User: The target is a cytochrome c domain-containing protein from Acidobacteriaceae.

Target sequence: MDEVKHRNRKTIVLHPMYALLAASILLPGCRSSPPLTPRQALGQHLYNVRCEHCHGENDLALKPAPPDIRGVLVRAKLPDGEPATDLEVRRIVLSGKGKMPSFAGRFTEPQMQALLAYLHSDTD

Starting nanobody, numbered sequentially: DVQLQESGGGLVQAGGSLRLSCAASGSVSLSFLSGWWRQAPGKEREFVARIINGGDTDLADSVKGRFTISIDSAENTLALQMNRLKPEDTAVYYCFALDNGLYWGQGTQVTVSS

Predicted starting complex, target first:
Amino acid sequence: MDEVKHRNRKTIVLHPMYALLAASILLPGCRSSPPLTPRQALGQHLYNVRCEHCHGENDLALKPAPPDIRGVLVRAKLPDGEPATDLEVRRIVLSGKGKMPSFAGRFTEPQMQALLAYLHSDTD
Amino acid sequence: DVQLQESGGGLVQAGGSLRLSCAASGSVSLSFLSGWWRQAPGKEREFVARIINGGDTDLADSVKGRFTISIDSAENTLALQMNRLKPEDTAVYYCFALDNGLYWGQGTQVTVSS
């Protein structure tokens, strides 16, 4: 049971990764991405809590597995071929799509802007 | 910390019916995405049914037409009505809810005898 369910239910495990800045000072090879802004960091948190269960680990065994959409707004098109724009992502999140639930009423406007800011980040 | 609690499992003859219930604590919403999984001894966990935004349902092919999923919002409970049960339905049934995290119940045993 534990191995199938993944050890860490708390996506907060990713919090310590941002907090290790001081420990990383001596690692010159960790420069591929700038730190997230506070707005982007809120967006990452919202993504991890609300999106990653399906768009990452696929904990609900959806078929086909939902694509990883981190950084999707850096691209020209979403995985379904629609334009990769704030408007289109917002529409899909608020309306739902297929087996993706509607998130209407589950984001304040600042939270939606934070999610969109995160999806614009190139954090590889 | 038990956030979801299943009940209604038991022993039933093939062809019979059972109704499972899952009570959610007041801090966990069933209205975003909730449902049922099952696991028979020696087998992988298997998706059974989910309800999306308290309305649309998605059921595994093996249970379509026999099982129905629903939410009672007033009682904050999720139900699985299981009709025309087969020995192959024997498993531990787990409810789940996705809200501000993914929550699982502890499971209830369903045994279908031939």

All structures and binding effects here are computed, not measured.

Binder L33 in CDR1 touches target L60, and binder L102 in CDR3 touches target H53. Would L33→F/L102→K hurt how this binder sticks?

Reply: No, it should help, and this design becomes the running best. F33 reaches both target L60 and P101, while K102 forms a salt bridge with target D59, though binder S31 loses its hydrogen bond to target R106. The broader nonpolar contact, the charge pairing or both could explain the gain.

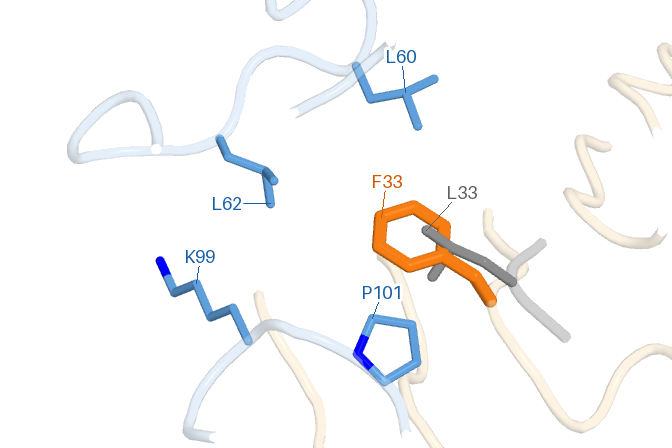
L33→F near target L60, L62, K99 and P101, with the old side chain gray, the new one orange and target residues blue. Only one of the repeated predictions is pictured each time, with dashes for its possible hydrogen bonds; the description keeps to bonds found in a majority of the models.

User: In CDR1, binder F32 rests against target P101, F103 and R106, and F33 against L60 and P101. Tell me if F32→L/F33→L compromises binding.

Reply: Yes, predicted binding is badly compromised. L32 keeps the same partners, but L33 loses target L60, as does the hydrogen bond from binder R50. Removing both rings may leave this nonpolar patch underfilled.

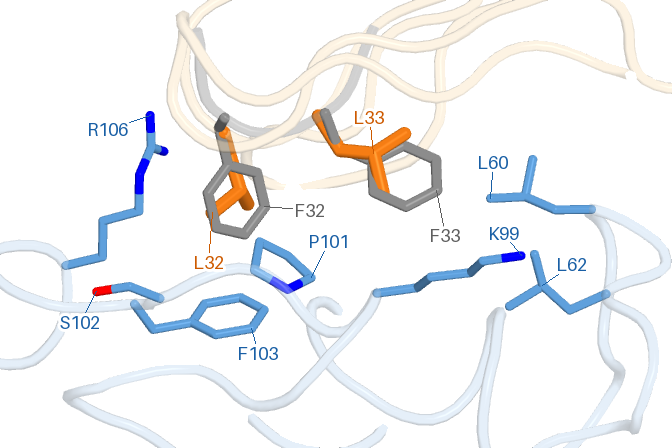
F32→L/F33→L near target L60, P101, F103 and R106.

User: Binder L98 in CDR3 touches target H53. With F32 back against target P101, F103 and R106, would swapping the running best for F32→L/L98→F improve our hit?

Reply: No, the prediction is a large setback. The binder has no reliable placement, so contacts can't explain why.

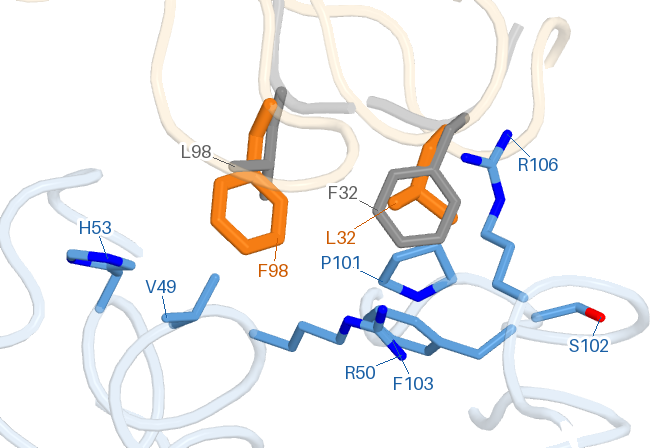
F32→L/L98→F near target H53, P101, F103 and R106.

User: Binder R50 in CDR2 hydrogen-bonds to the backbone of target L60, and binder F96 in CDR3 leans on L60. Is R50→Y/F96→V expected to enhance or reduce affinity?

Reply: It is expected to reduce it. Y50 only grazes target L62 and K99, and V96 hardly reaches L60. Binder W37 and W104 gain contacts with L60, apparently too little to compensate.

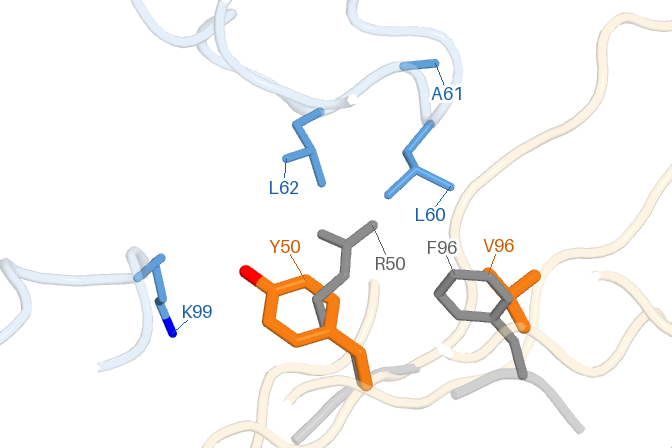
R50→Y/F96→V near target L60, A61, L62 and K99.

User: Binder N53 in CDR2 touches target P101 and hydrogen-bonds to the S102 backbone. Would N53→R hurt binding?

Reply: No, it should help, and it joins the running best. R53 lies along target S102 and A104, hydrogen-bonding to both backbones, and its own backbone pairs with S102. Arginine's reach and multiple donors probably outweigh repulsion from nearby target R106.

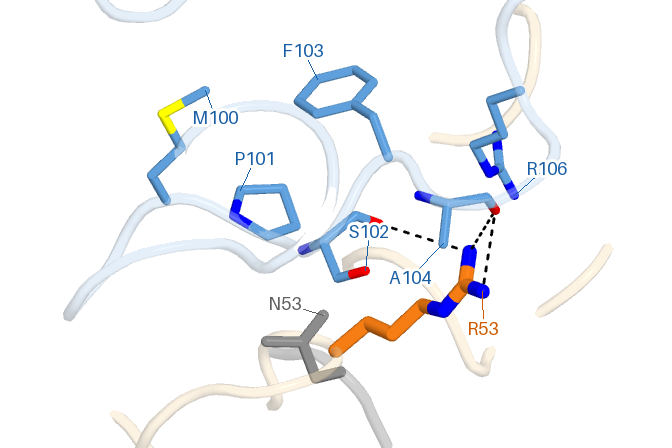
N53→R near target P101, S102, A104 and R106.

User: Binder N100 in CDR3 just brushes target R106, which F32 contacts along with P101 and F103. Tell me if F32→L/N100→D compromises binding.

Reply: Yes, severely, in the prediction. L32 retains its neighbors and D100 forms a salt bridge with the target's R50, while binder D58 loses close packing with target K99. These contacts don't account well for so large a drop.

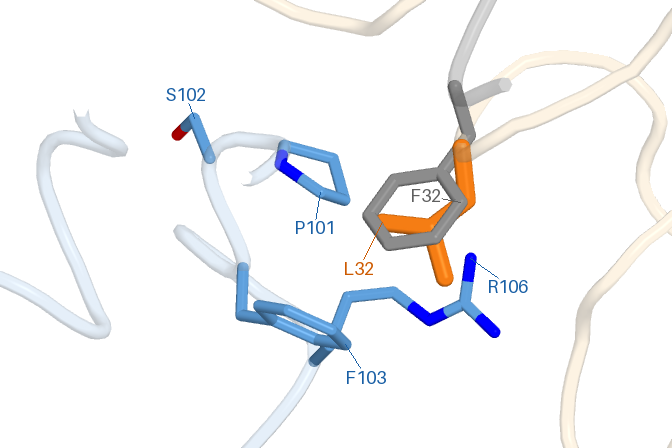
F32→L near target P101, F103 and R106.

User: Binder G55 in CDR2 skims target G98, and binder F96 meets target L60. Would G55→Q/F96→P improve on the running best?

Reply: No, it is a large predicted setback. Q55 hydrogen-bonds to the target G98 backbone, but P96 has no lasting contact, and binder R53 loosens from target S102. Proline may both uncover L60 and distort the base of CDR3.

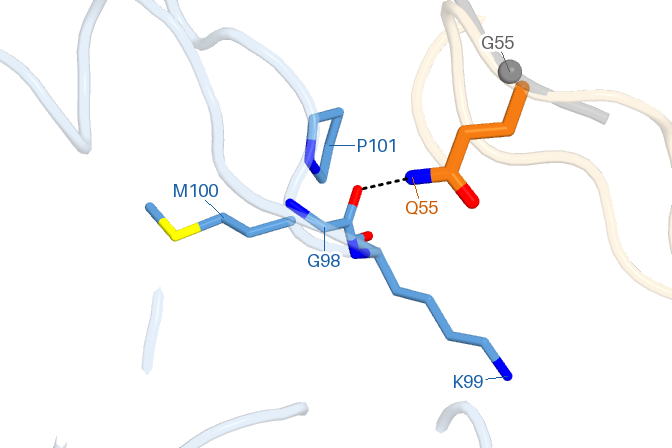
G55→Q near target G98, K99, M100 and P101, with the old binder laid onto the new pose.

User: Binder R53 bonds to the target's S102 and A104 backbones, beside F32's site at target P101, F103 and R106. Is F32→L/R53→D expected to enhance or reduce affinity?

Reply: It is expected to reduce it sharply, with no dependable pose. Aspartate cannot donate arginine's hydrogen bonds, which may contribute, though the changes can't be separated.

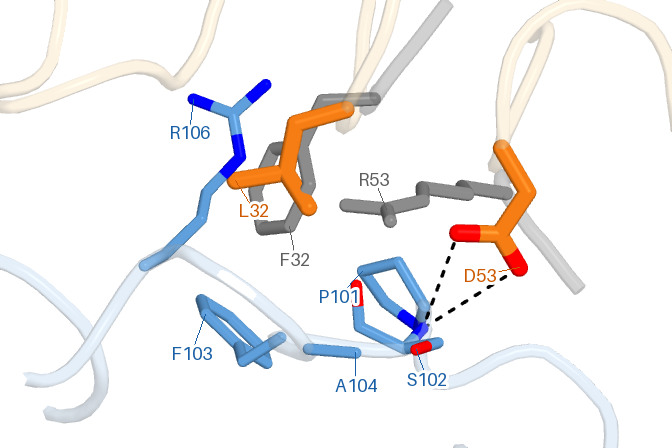
F32→L/R53→D near target P101, S102, A104 and R106.

User: Would F32→M/F96→V hurt, replacing the binder's rings at target P101, F103 and R106 and at target L60?

Reply: Yes, it's predicted to hurt a lot. M32 keeps F32's partners, but V96 makes no consistent contact. Binder L98 now touches L60, yet valine again looks too short for position 96.

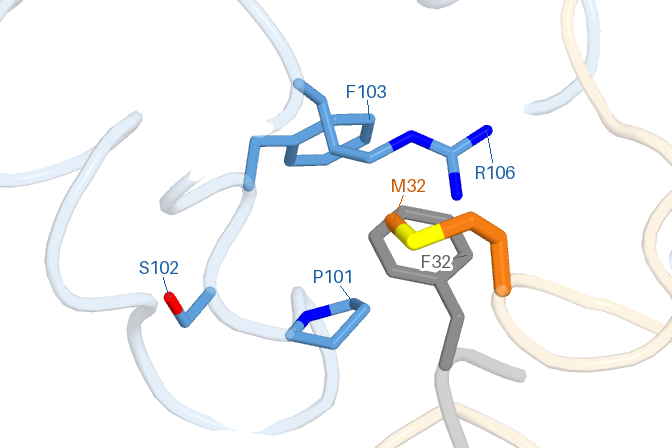
F32→M near target P101, F103 and R106.

User: Binder I52 in CDR2 sits against target K99 and P101, while binder K102 touches target H53 and pairs with D59. Tell me if I52→Y/K102→H compromises binding.

Reply: Yes, heavily, according to the prediction, and no trustworthy pose emerges. Tyrosine could crowd its site, and mostly neutral histidine would weaken the salt bridge, but both are conjecture.

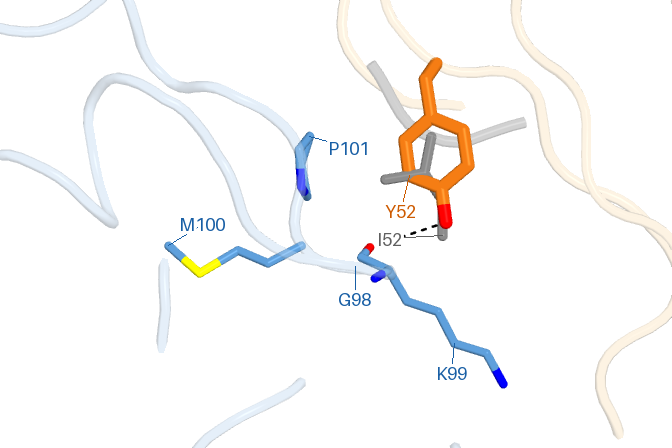
I52→Y near target G98, K99 and P101.

User: Binder G54 in CDR2 has no regular partner, whereas F32 has target P101, F103 and R106. Would switching to F32→N/G54→L improve our hit?

Reply: No, it's a predicted setback. N32 touches target P101 and hydrogen-bonds to the S102 backbone but gives up F103 and R106, and L54 finds no partner. Binder R53 shifts toward target S95, G96 and M100. Lost nonpolar contact is a plausible cause.

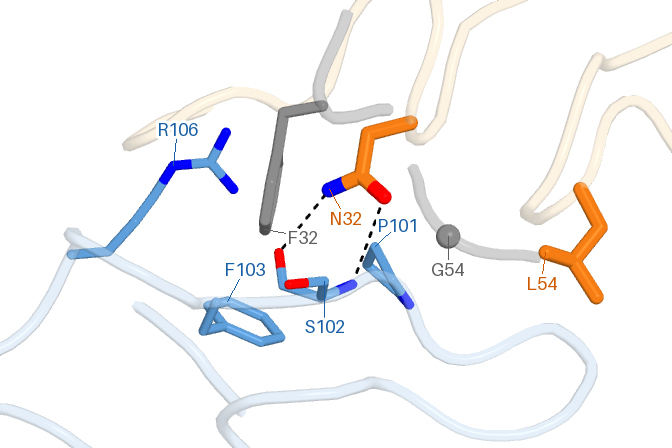
F32→N/G54→L near target P101, S102, F103 and R106.

User: Binder D99 in CDR3 forms a salt bridge with target R106, which F32 also touches, along with P101 and F103. Is F32→L/D99→A expected to enhance or reduce affinity?

Reply: It is expected to reduce it greatly. The pose is too uncertain to read, but alanine cannot balance R106's charge, which may matter.

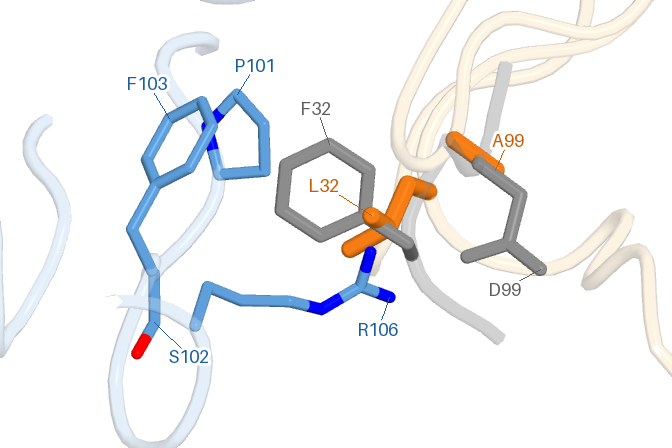
F32→L/D99→A near target P101, F103 and R106.

User: Binder R50 bonds to the target L60 backbone and now touches L62, while binder F96 contacts L60. Would R50→F/F96→Y hurt?

Reply: Yes, it's predicted to hurt badly. The binder shifts, with F50 against target K99 and Y96 against H53 and L60. R50's hydrogen bond is gone and binder R53 loosens from target S102, so the move probably costs more than it adds.

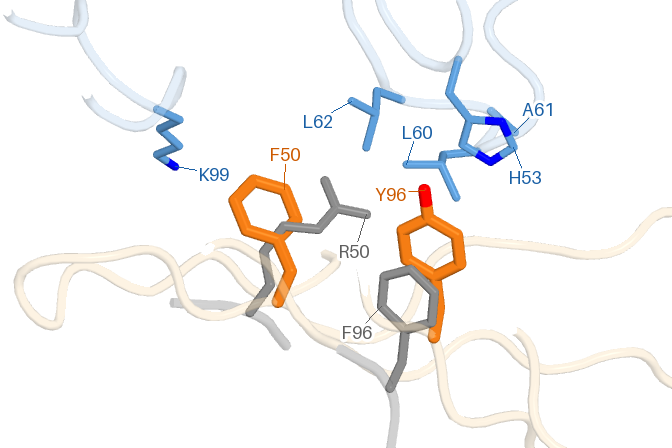
R50→F/F96→Y near target H53, L60, L62 and K99.

User: Binder S31 in CDR1 has no stable contact, and F32 still meets target P101, F103 and R106. Tell me if S31→F/F32→L compromises binding.

Reply: It doesn't; it strengthens predicted binding and becomes the running best. L32 keeps those partners, and F31 only grazes target R106. The backbones of binder L30 and D99 now hydrogen-bond to R106, and binder L98 reaches target L60. Every earlier design with F32→L fares far worse, so this pairing may reseat CDR1, though neither change is tested alone.

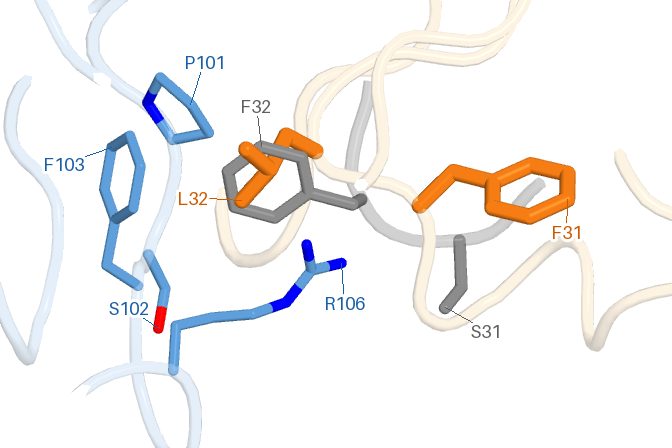
S31→F/F32→L near target P101, F103 and R106.

User: Binder L32 now lies against target P101, F103 and R106. Would L32→W improve on the running best?

Reply: No, it's a large predicted setback, without a credible pose. Tryptophan may be too bulky here.

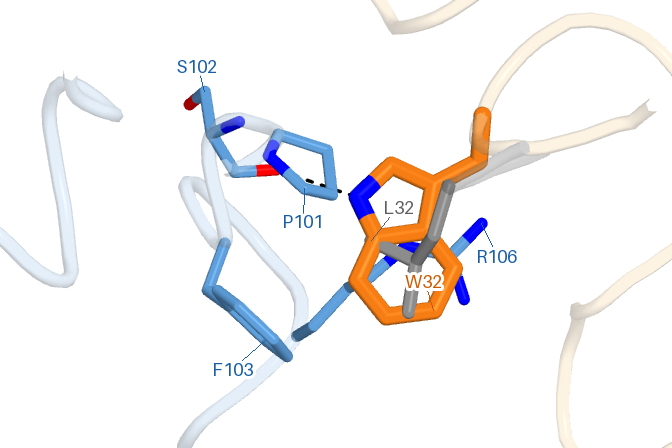
L32→W near target P101, F103 and R106.

User: L32→P/R53→K alters both that binder contact with target P101, F103 and R106 and the bonds to the target's S102 and A104 backbones. Is it expected to enhance or reduce affinity?

Reply: It is expected to reduce it steeply, and the placement is unresolved. Proline could bend CDR1, and lysine lacks arginine's broad array of donors; either might be responsible.

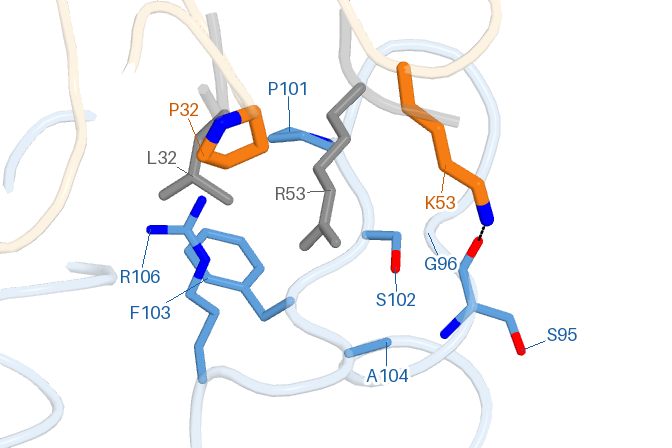
L32→P/R53→K near target P101, S102, A104 and R106.

User: Would L32→A hurt, given the binder leucine's contacts with target P101, F103 and R106?

Reply: Yes, it's predicted to hurt greatly, again with no reliable pose. Alanine is probably too small to fill the site.

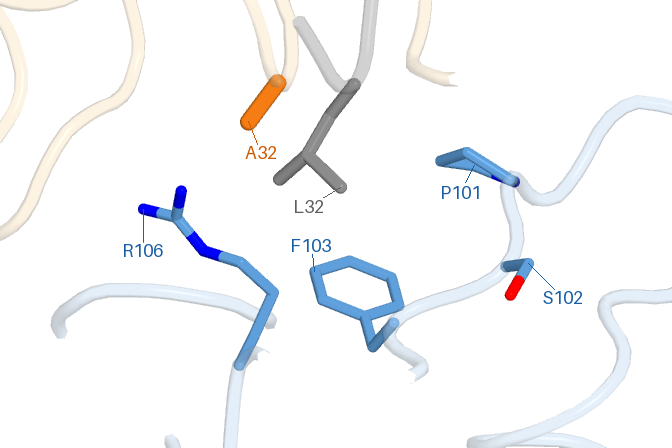
L32→A near target P101, F103 and R106.

User: Which design is best overall, and what does this target want?

Reply: The best carries S31→F/F32→L/L33→F/N53→R/L102→K. It is predicted to bind far better than the start, with a confidently modelled interface.

Final sequence: DVQLQESGGGLVQAGGSLRLSCAASGSVSLFLFSGWWRQAPGKEREFVARIIRGGDTDLADSVKGRFTISIDSAENTLALQMNRLKPEDTAVYYCFALDNGKYWGQGTQVTVSS

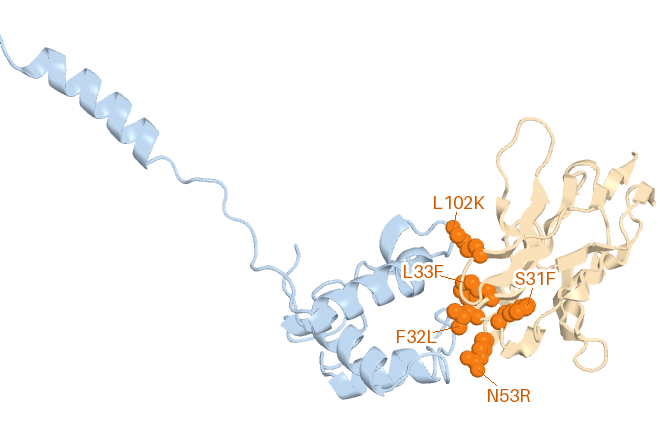
The final complex, with the target pale blue, the binder pale orange and side chains that differ from the start as orange spheres.

The predictions favor nonpolar cover over two target loops. Binder F33, W37, F96 and L98 surround target L60, while binder L32, F33 and I52 meet target P101. Position 32 suits a fairly large hydrophobic side chain, with leucine succeeding only alongside F31.

Around that core, they favor opposite charges: binder D58 with target K99, binder D99 with target R106, and binder K102 with target D59. Arginines at binder 50 and 53 supply hydrogen bonds to the target backbone at L60, S102 and A104.

They disfavor alanine or tryptophan at binder 32. Less certainly, since these changes come in pairs, they argue against rings at 50, valine or proline at 96, and replacing R53, D99 or K102.